User: The target is an AsnC family protein from Bacillota, possibly just one domain: MAKRPTMKQLQMNDQQQSKQLAKLTQELNDLKAKSTHTDERLKNLERREIITLLQEKNIPGSSKYRYTYEEIAEIVGTSPSTVARIAKEEGISRRTYKVL

The starting binder is a nanobody: DVQLVESGGGLVQAGGSLRVSCAASGRTRHLYAMGWFRQAPGKEREFVAAISWILGITYYADSVKGRFTISRDSAKNTVYLQMNSLKPEDTAVYYCAAERKRRRFGFANEDAYDYWGQGTQVTVSS

This is the structural model for those sequences.
Amino acid sequence: MAKRPTMKQLQMNDQQQSKQLAKLTQELNDLKAKSTHTDERLKNLERREIITLLQEKNIPGSSKYRYTYEEIAEIVGTSPSTVARIAKEEGISRRTYKVL
Amino acid sequence: DVQLVESGGGLVQAGGSLRVSCAASGRTRHLYAMGWFRQAPGKEREFVAAISWILGITYYADSVKGRFTISRDSAKNTVYLQMNSLKPEDTAVYYCAAERKRRRFGFANEDAYDYWGQGTQVTVSS
């Protein structure tokens, strides 16, 4: 016949499982936090890339920009509207309205 | 299309140094990253180093950190790999790779790269 565990053995096994569950829960939370930080880092790098490309000229000293918004979006893997939004937020938008 | 031409491979004694170069030509307007991979006989090709083109951020395999330095000359669309303190384990064919548009892979992943050179042999004798 199978041995019956004592009340102390059941309490000790439960405490051990509770400690292991708490450890696994902490490890899962740590992984979720790391994933969130990685996403923020990638968005920050993308923004820096967009800003850099927005300011690049055809030739050093030229007034003509090297890339269109659509080209920038294609290079960094985003939308032209995201490039335009970042340009506006950074004060380097190329969309200057002129009254004719 | 982007064409990649490696140069500077050769034979060198252990503890020595060697610099390999890779020149990109053709449609380099959308160049996003360049890097180096290597393949020893009977082994899978492995990541060595990469450099992002826009920000110039460098990445290295753990096995080469502190010994190898990747750099670029963006005006020439050329990447360099300075290899110091060479070991016999560094013996391989070194391949240049380029990513023209971001493919949402890490720079150590071969799948990130659209274009590949034919490779240059580096042999480190003991």
């Amino acid at each position: 016949m199978a041995k019956r565990p004592t009340m102390k053995q059941l309490q000790m096994n439960d405490q051990q499982q509770s400690k292991q569950l708490a450890k696994l829960t902490q490890e899962l939370n740590d992984l979720k936090a790391k994933s969130t930080h990685t996403d923020e880092r990638l968005k920050n790098l993308e923004r820096r890339e967009i800003i850099t490309l927005l300011q690049e000229k055809n030739i050093p000293g030229s007034s003509k920009y090297r890339y269109t918004y659509e080209e920038i979006a294609e290079i960094v893997g985003t939308s032209p509207s995201t490039v335009a939004r970042i340009a506006k937020e950074e004060g380097i938008s190329r969309r200057t309205y002129k009254v004719l | 299309d982007v064409q990649l031409v490696e140069s500077g491979g050769g034979l060198v004694q252990a503890g020595g140094s060697l610099r390999v170069s890779c020149a990109a030509s053709g449609r380099t307007r959308h160049l996003y990253a360049m890097g180096w991979f290597r393949q020893a006989p009977g082994k899978e090709r492995e990541f060595v180093a990469a450099i992002s083109w826009i920000l110039g951020i460098t990445y290295y395999a753990d096995s080469v950190k502190g010994r190898f330095t990747i750099s670029r000359d963006s005006a020439k669309n050329t990447v360099y790999l300075q290899m110091n303190s060479l070991k016999p384990e560094d013996t391989a064919v070194y391949y240049c790779a380029a990513e023209r548009k971001r493919r949402r892979f890490g720079f150590a992943n071969e799948d990130a790269y659209d274009y590949w050179g034919q490779g240059t042999q580096v042999t480190v004798s003991s």

How does it sit on the target?

Reply: All structures and binding outcomes here are computational estimates, not measurements. Numbering is sequential along each chain, with no antibody scheme.

In the binder's CDR1, Arg29 meets target loop residues Arg66 and Tyr67 and helical Glu71, His30 rests on target Ile75, and Tyr32 hydrogen-bonds to target Glu49. CDR2's Ile54 and Leu55 cover a target helix at Arg48, Glu49, Thr52 and Leu53. CDR3's Lys101, Arg102 and Arg104 reach target Glu74, Val76 and Gly77, respectively.

Each trial is compared with the reference, the best design so far.

User: How does p.Ile54Phe stack up against the starting reference?

Reply: Far behind it, as predicted. Binder Ile54 fits against target Glu49, Thr52 and Leu53, whereas the variant cannot be placed reliably. The aromatic ring may be too bulky for that spot.

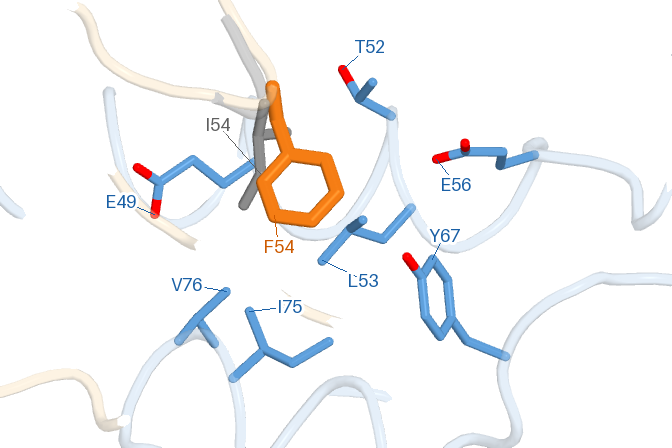
Substitution p.Ile54Phe overlaid on the earlier pose, with the old side chain gray, the new one orange and target residues, including Glu49, Thr52 and Leu53, blue. Here and below, any dashes link polar atoms that lie close in one sampled model; the text counts only contacts that most of the models share.

User: I'm curious whether p.His30Lys leaves the target bound more firmly.

Reply: Yes, more firmly in the prediction. Binder His30 touches only target Ile75; lysine also lies along Glu71 and Glu74, forming a salt bridge with the latter. Its longer reach plausibly helps, and this becomes the reference.

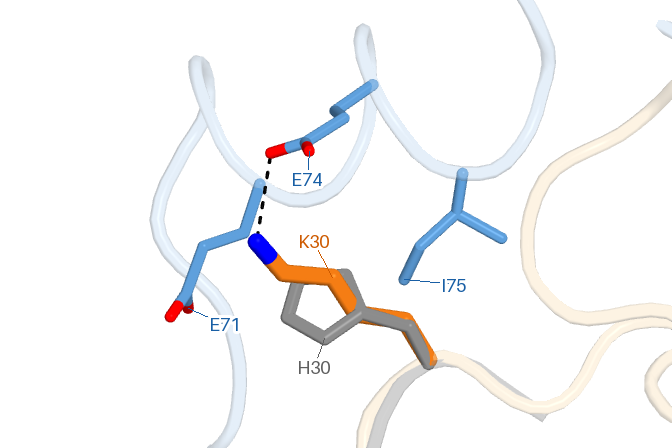
Substitution p.His30Lys beside target Glu71, Glu74 and Ile75.

User: Is binding gained or reduced with p.Arg29Lys?

Reply: Neither; predicted binding is about unchanged. Both residues hydrogen-bond with target Arg66 and Tyr67 and pair with Glu71. Lysine trades a close approach of like charges for packing against Arg66, and binder Tyr32 picks up target Ile75, without evident benefit. The reference keeps Arg29.

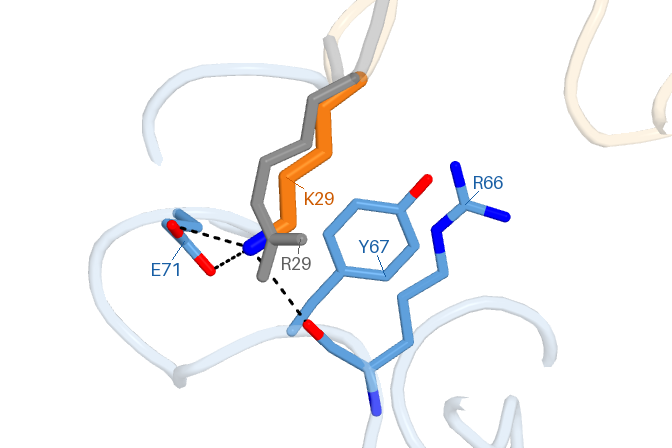
Substitution p.Arg29Lys beside target Arg66, Tyr67 and Glu71.

User: Tell me whether p.Arg102Asn affects binding.

Reply: It seems to: predicted binding weakens sharply. In the reference, binder Arg102 rests on target Val76 and shares a backbone hydrogen bond with Ile75. Asparagine yields no dependable pose, perhaps because this acidic surface favors a long, positive side chain.

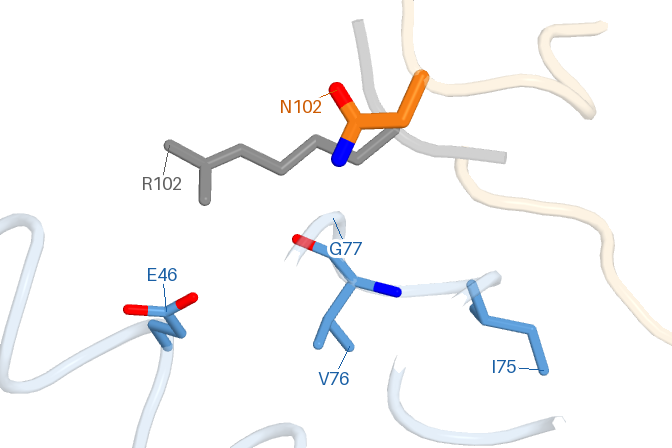
Substitution p.Arg102Asn overlaid on the earlier pose, near target Ile75, Val76 and Gly77.

User: What's the binding outcome of p.Tyr32Phe?

Reply: A large predicted reduction. Binder Tyr32 touches and hydrogen-bonds to target Glu49. Phenylalanine lacks only the hydroxyl, yet leaves the binder's placement uncertain, suggesting that this bond matters here.

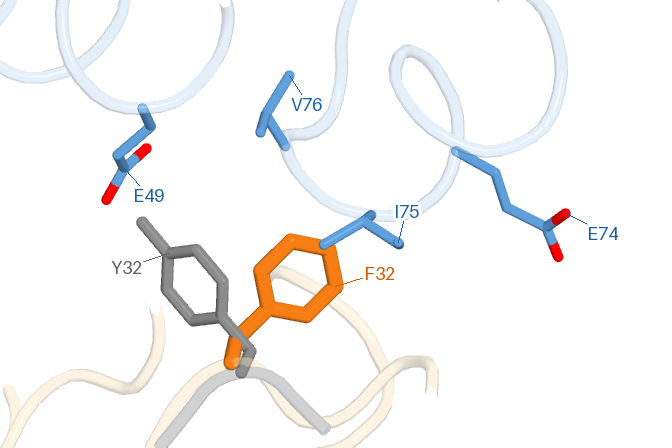
Substitution p.Tyr32Phe overlaid on the earlier pose, near target Glu49 and Ile75.

User: Would p.Leu55Thr hurt how this binder sticks?

Reply: Yes, it's predicted to hurt. Binder Leu55 lies against target Arg48 and Glu49, while threonine keeps only Glu49. It is probably too short to cover the nonpolar stems of both.

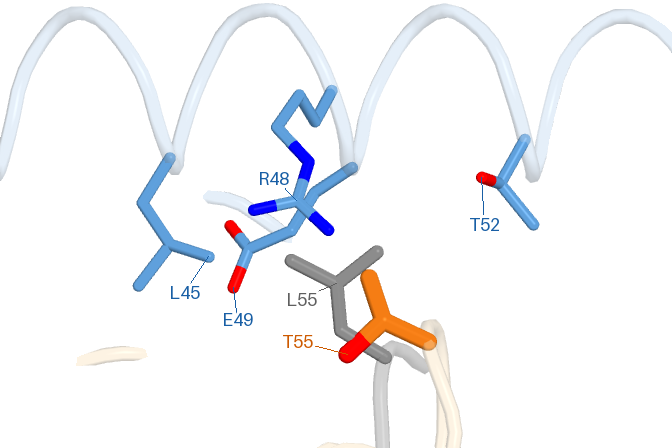
Substitution p.Leu55Thr beside target Arg48 and Glu49.

User: How does p.Ile54Phe stack up now that the reference carries Lys30?

Reply: Far behind again in the prediction. Isoleucine's fit against target Glu49, Thr52 and Leu53 gives way to an uncertain pose, so binder Lys30 does not rescue the substitution.

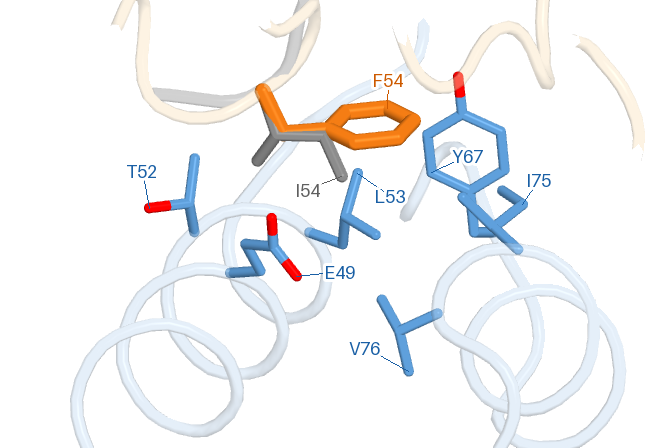
Substitution p.Ile54Phe overlaid on the earlier pose, near target Glu49, Thr52 and Leu53.

User: Does p.Ser52Asn leave the target bound more firmly than the reference does?

Reply: Yes, firmer binding is expected. CDR2's Ser52 has no lasting target contact, whereas asparagine hydrogen-bonds to target Glu49. Its amide probably spans a gap that serine cannot. Asn52 joins Lys30 in the reference.

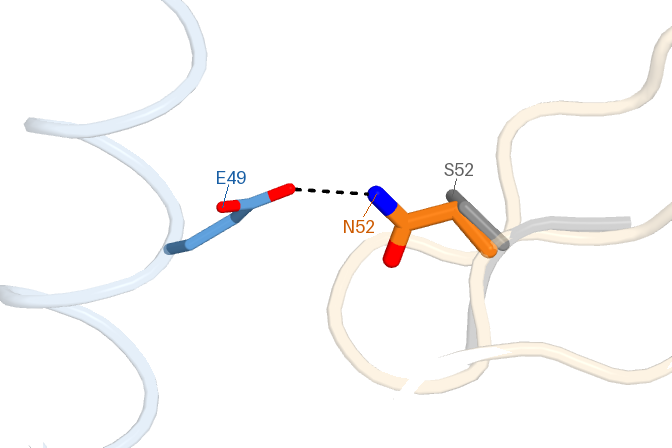
Substitution p.Ser52Asn beside target Glu49.

User: Is binding gained or reduced with p.Leu31Val?

Reply: Reduced, as modelled. CDR1's Leu31 only grazes target Ile75, and valine makes no persistent contact. So small a difference does not readily explain the loss.

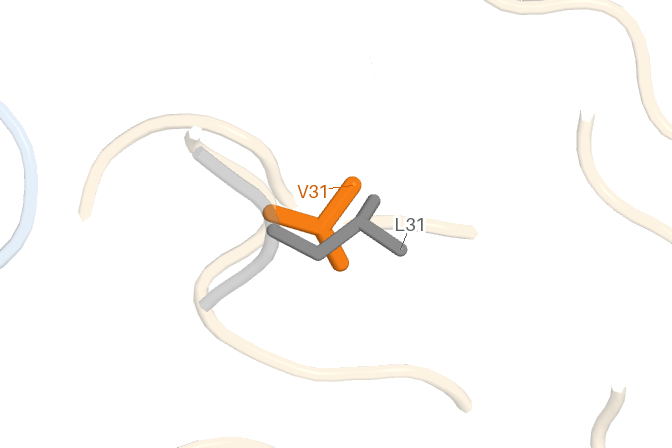
Substitution p.Leu31Val, with no target residue close enough to draw.

User: Tell me whether p.Leu31Phe + p.Ile54Phe + p.Ile57Phe + p.Arg104Leu affects binding.

Reply: It seems to: computed binding weakens greatly, and no reliable pose emerges. Beforehand, binder Leu31 brushes target Ile75, CDR2's Ile57 skims target Leu45 and Arg48, and binder Arg104 just reaches target Gly77. Replacing the well-packed binder Ile54 with phenylalanine is damaging alone and could suffice; the other effects cannot be separated.

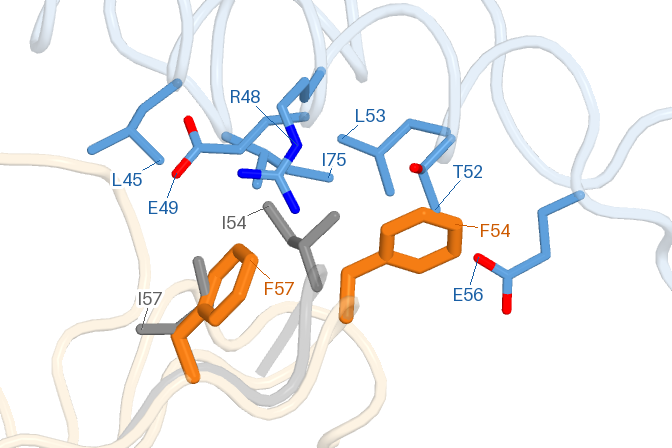
Substitutions p.Ile54Phe + p.Ile57Phe overlaid on the earlier pose, near target Leu45, Arg48, Glu49, Thr52 and Leu53.

User: What's the binding outcome of p.Lys30Phe?

Reply: No meaningful predicted shift. Phenylalanine loses the salt bridge to target Glu74 but still covers Glu71, Glu74 and Ile75. Coverage may therefore matter more than charge here. The reference keeps Lys30.

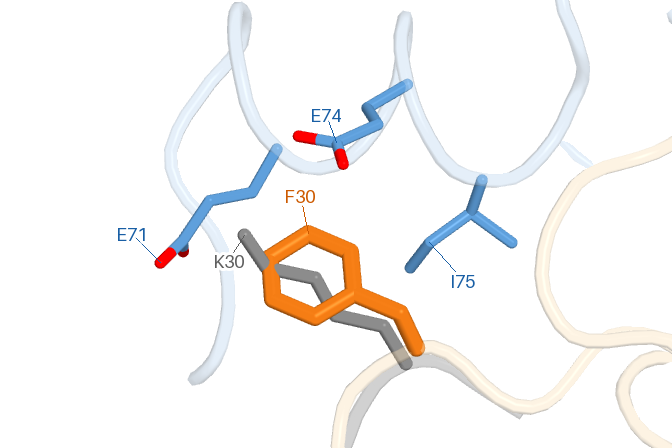
Substitution p.Lys30Phe beside target Glu71, Glu74 and Ile75.

User: Would p.Tyr32Phe hurt with binder Asn52 present?

Reply: Yes, it's predicted to hurt badly. Binder Tyr32 here touches target Glu49 and Ile75 and hydrogen-bonds to the former; phenylalanine again gives no trustworthy placement. Asn52's bond to the same glutamate apparently cannot compensate.

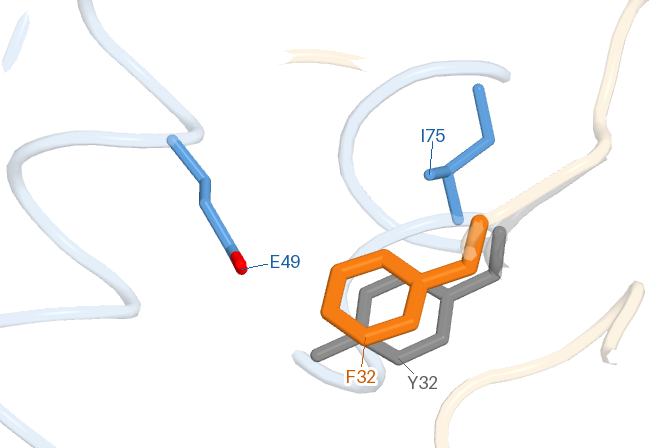
Substitution p.Tyr32Phe with target Glu49 and Ile75.

User: How does p.Arg29Lys + p.Lys30Phe + p.Trp53Leu + p.Glu99Pro stack up against the reference?

Reply: Ahead of it in predicted binding, so all four carry forward. Binder Lys29 keeps the bonds to target Arg66, Tyr67 and Glu71, and binder Phe30 preserves its predecessor's packing without the salt bridge. Positions 53 in CDR2 and 99 in CDR3 have no stable target contact before or after.

Elsewhere, binder Arg27, framework Lys76 and Arg102 gain salt bridges to target Glu74, Glu56 and Glu49, respectively. Binder Tyr32 lets go of target Glu49, and Arg102 loses its backbone bond to target Ile75. The loops may settle differently, but no single substitution earns the credit; the first two are roughly neutral alone.

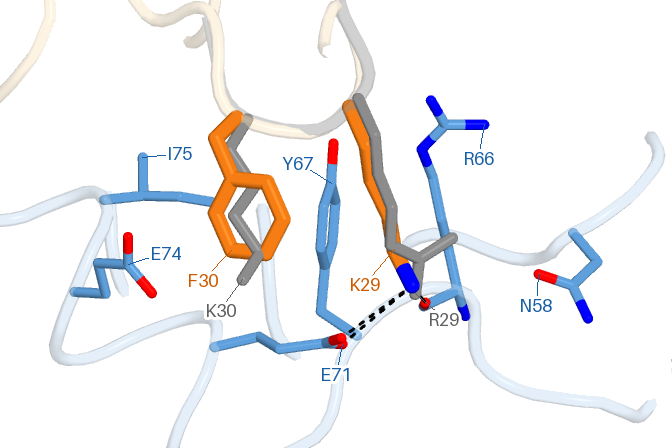
Substitutions p.Arg29Lys + p.Lys30Phe beside target Arg66, Tyr67, Glu71, Glu74 and Ile75.

User: I'm curious whether reverting with p.Lys29Arg holds the target more firmly.

Reply: No, about as firmly, by prediction. Arginine keeps the bonds to target Arg66, Tyr67 and Glu71, though its charge again approaches Arg66. Either long, positive residue seems to serve, and Lys29 stays.

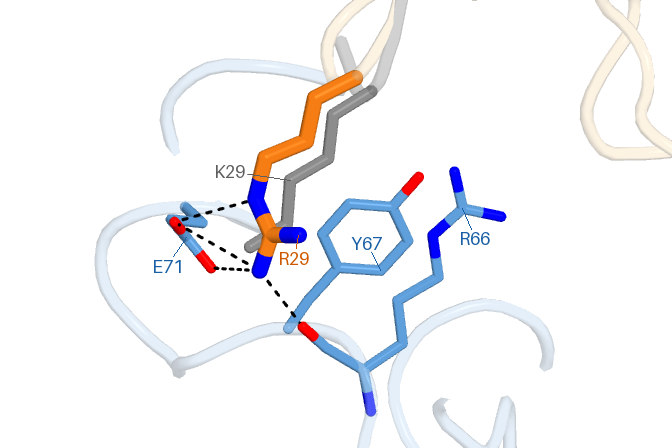
Substitution p.Lys29Arg beside target Arg66, Tyr67 and Glu71.

User: Is binding gained or reduced with p.Leu55His?

Reply: Greatly reduced, as computed. Like threonine, histidine retains target Glu49 but loses Arg48, suggesting that leucine's nonpolar shape suits this patch. The contacts do not explain why histidine costs so much.

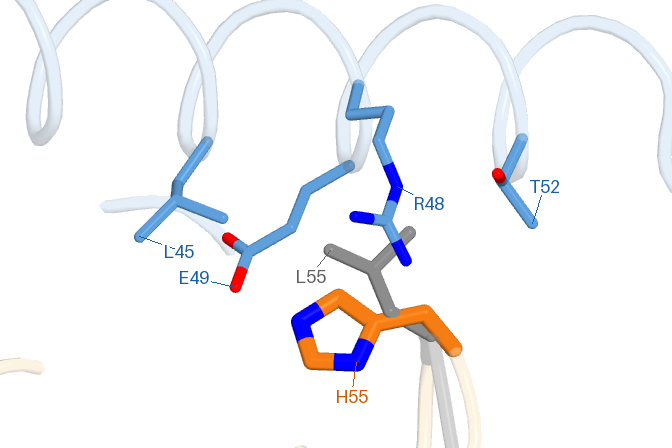
Substitution p.Leu55His beside target Arg48 and Glu49.

User: Tell me whether p.Arg27Tyr + p.Phe30Tyr + p.Ile54Leu + p.Ile57Val affects binding.

Reply: It seems to: predicted binding falls steeply. In CDR1, Tyr27 forfeits the salt bridge to target Glu74, while Tyr30 gains a hydrogen bond to target Glu71 but also leaves Glu74. In CDR2, Leu54 loses target Thr52, and Val57 loses faint contacts with target Leu45 and Arg48. Any of these losses could contribute.

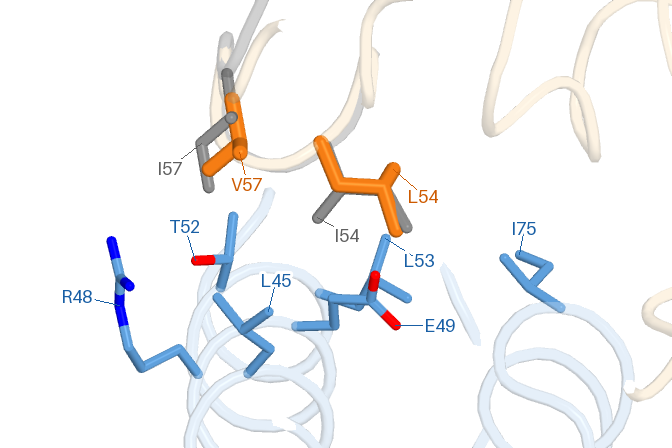
Substitutions p.Ile54Leu + p.Ile57Val beside target Leu45, Arg48, Glu49, Thr52 and Leu53.

User: Which design is best overall, and what does this target want?

Reply: The best carries p.Arg29Lys + p.His30Phe + p.Ser52Asn + p.Trp53Leu + p.Glu99Pro and is predicted to bind far better than the start, with a confidently modelled interface.

Its sequence is: DVQLVESGGGLVQAGGSLRVSCAASGRTKFLYAMGWFRQAPGKEREFVAAINLILGITYYADSVKGRFTISRDSAKNTVYLQMNSLKPEDTAVYYCAAPRKRRRFGFANEDAYDYWGQGTQVTVSS

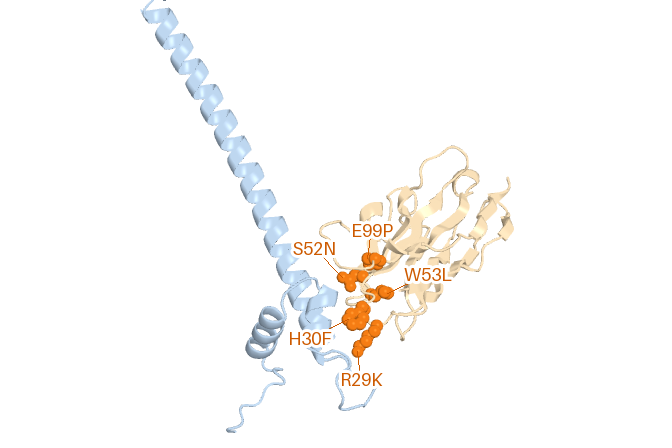
The final complex, with the target pale blue, the binder pale orange and side chains that differ from the start as orange spheres.

The predictions favor closely fitted nonpolar side chains on the target's helices, with hydrogen-bond donors and positive charges facing its glutamates. On the binder, that means Ile54 and Leu55 for packing, Asn52 to reach target Glu49, lysine or arginine at 29, and lysine or phenylalanine at 30 to span target Glu71, Glu74 and Ile75. They also favor keeping binder Arg102 and Tyr32, although the tyrosine's hydrogen bond is absent from the final design. Binder Arg27 and Lys76 add salt bridges whose individual value is untested.

The changes to avoid in the binder are phenylalanine at 54 or 32, threonine or histidine at 55, valine at 31 and asparagine at 102.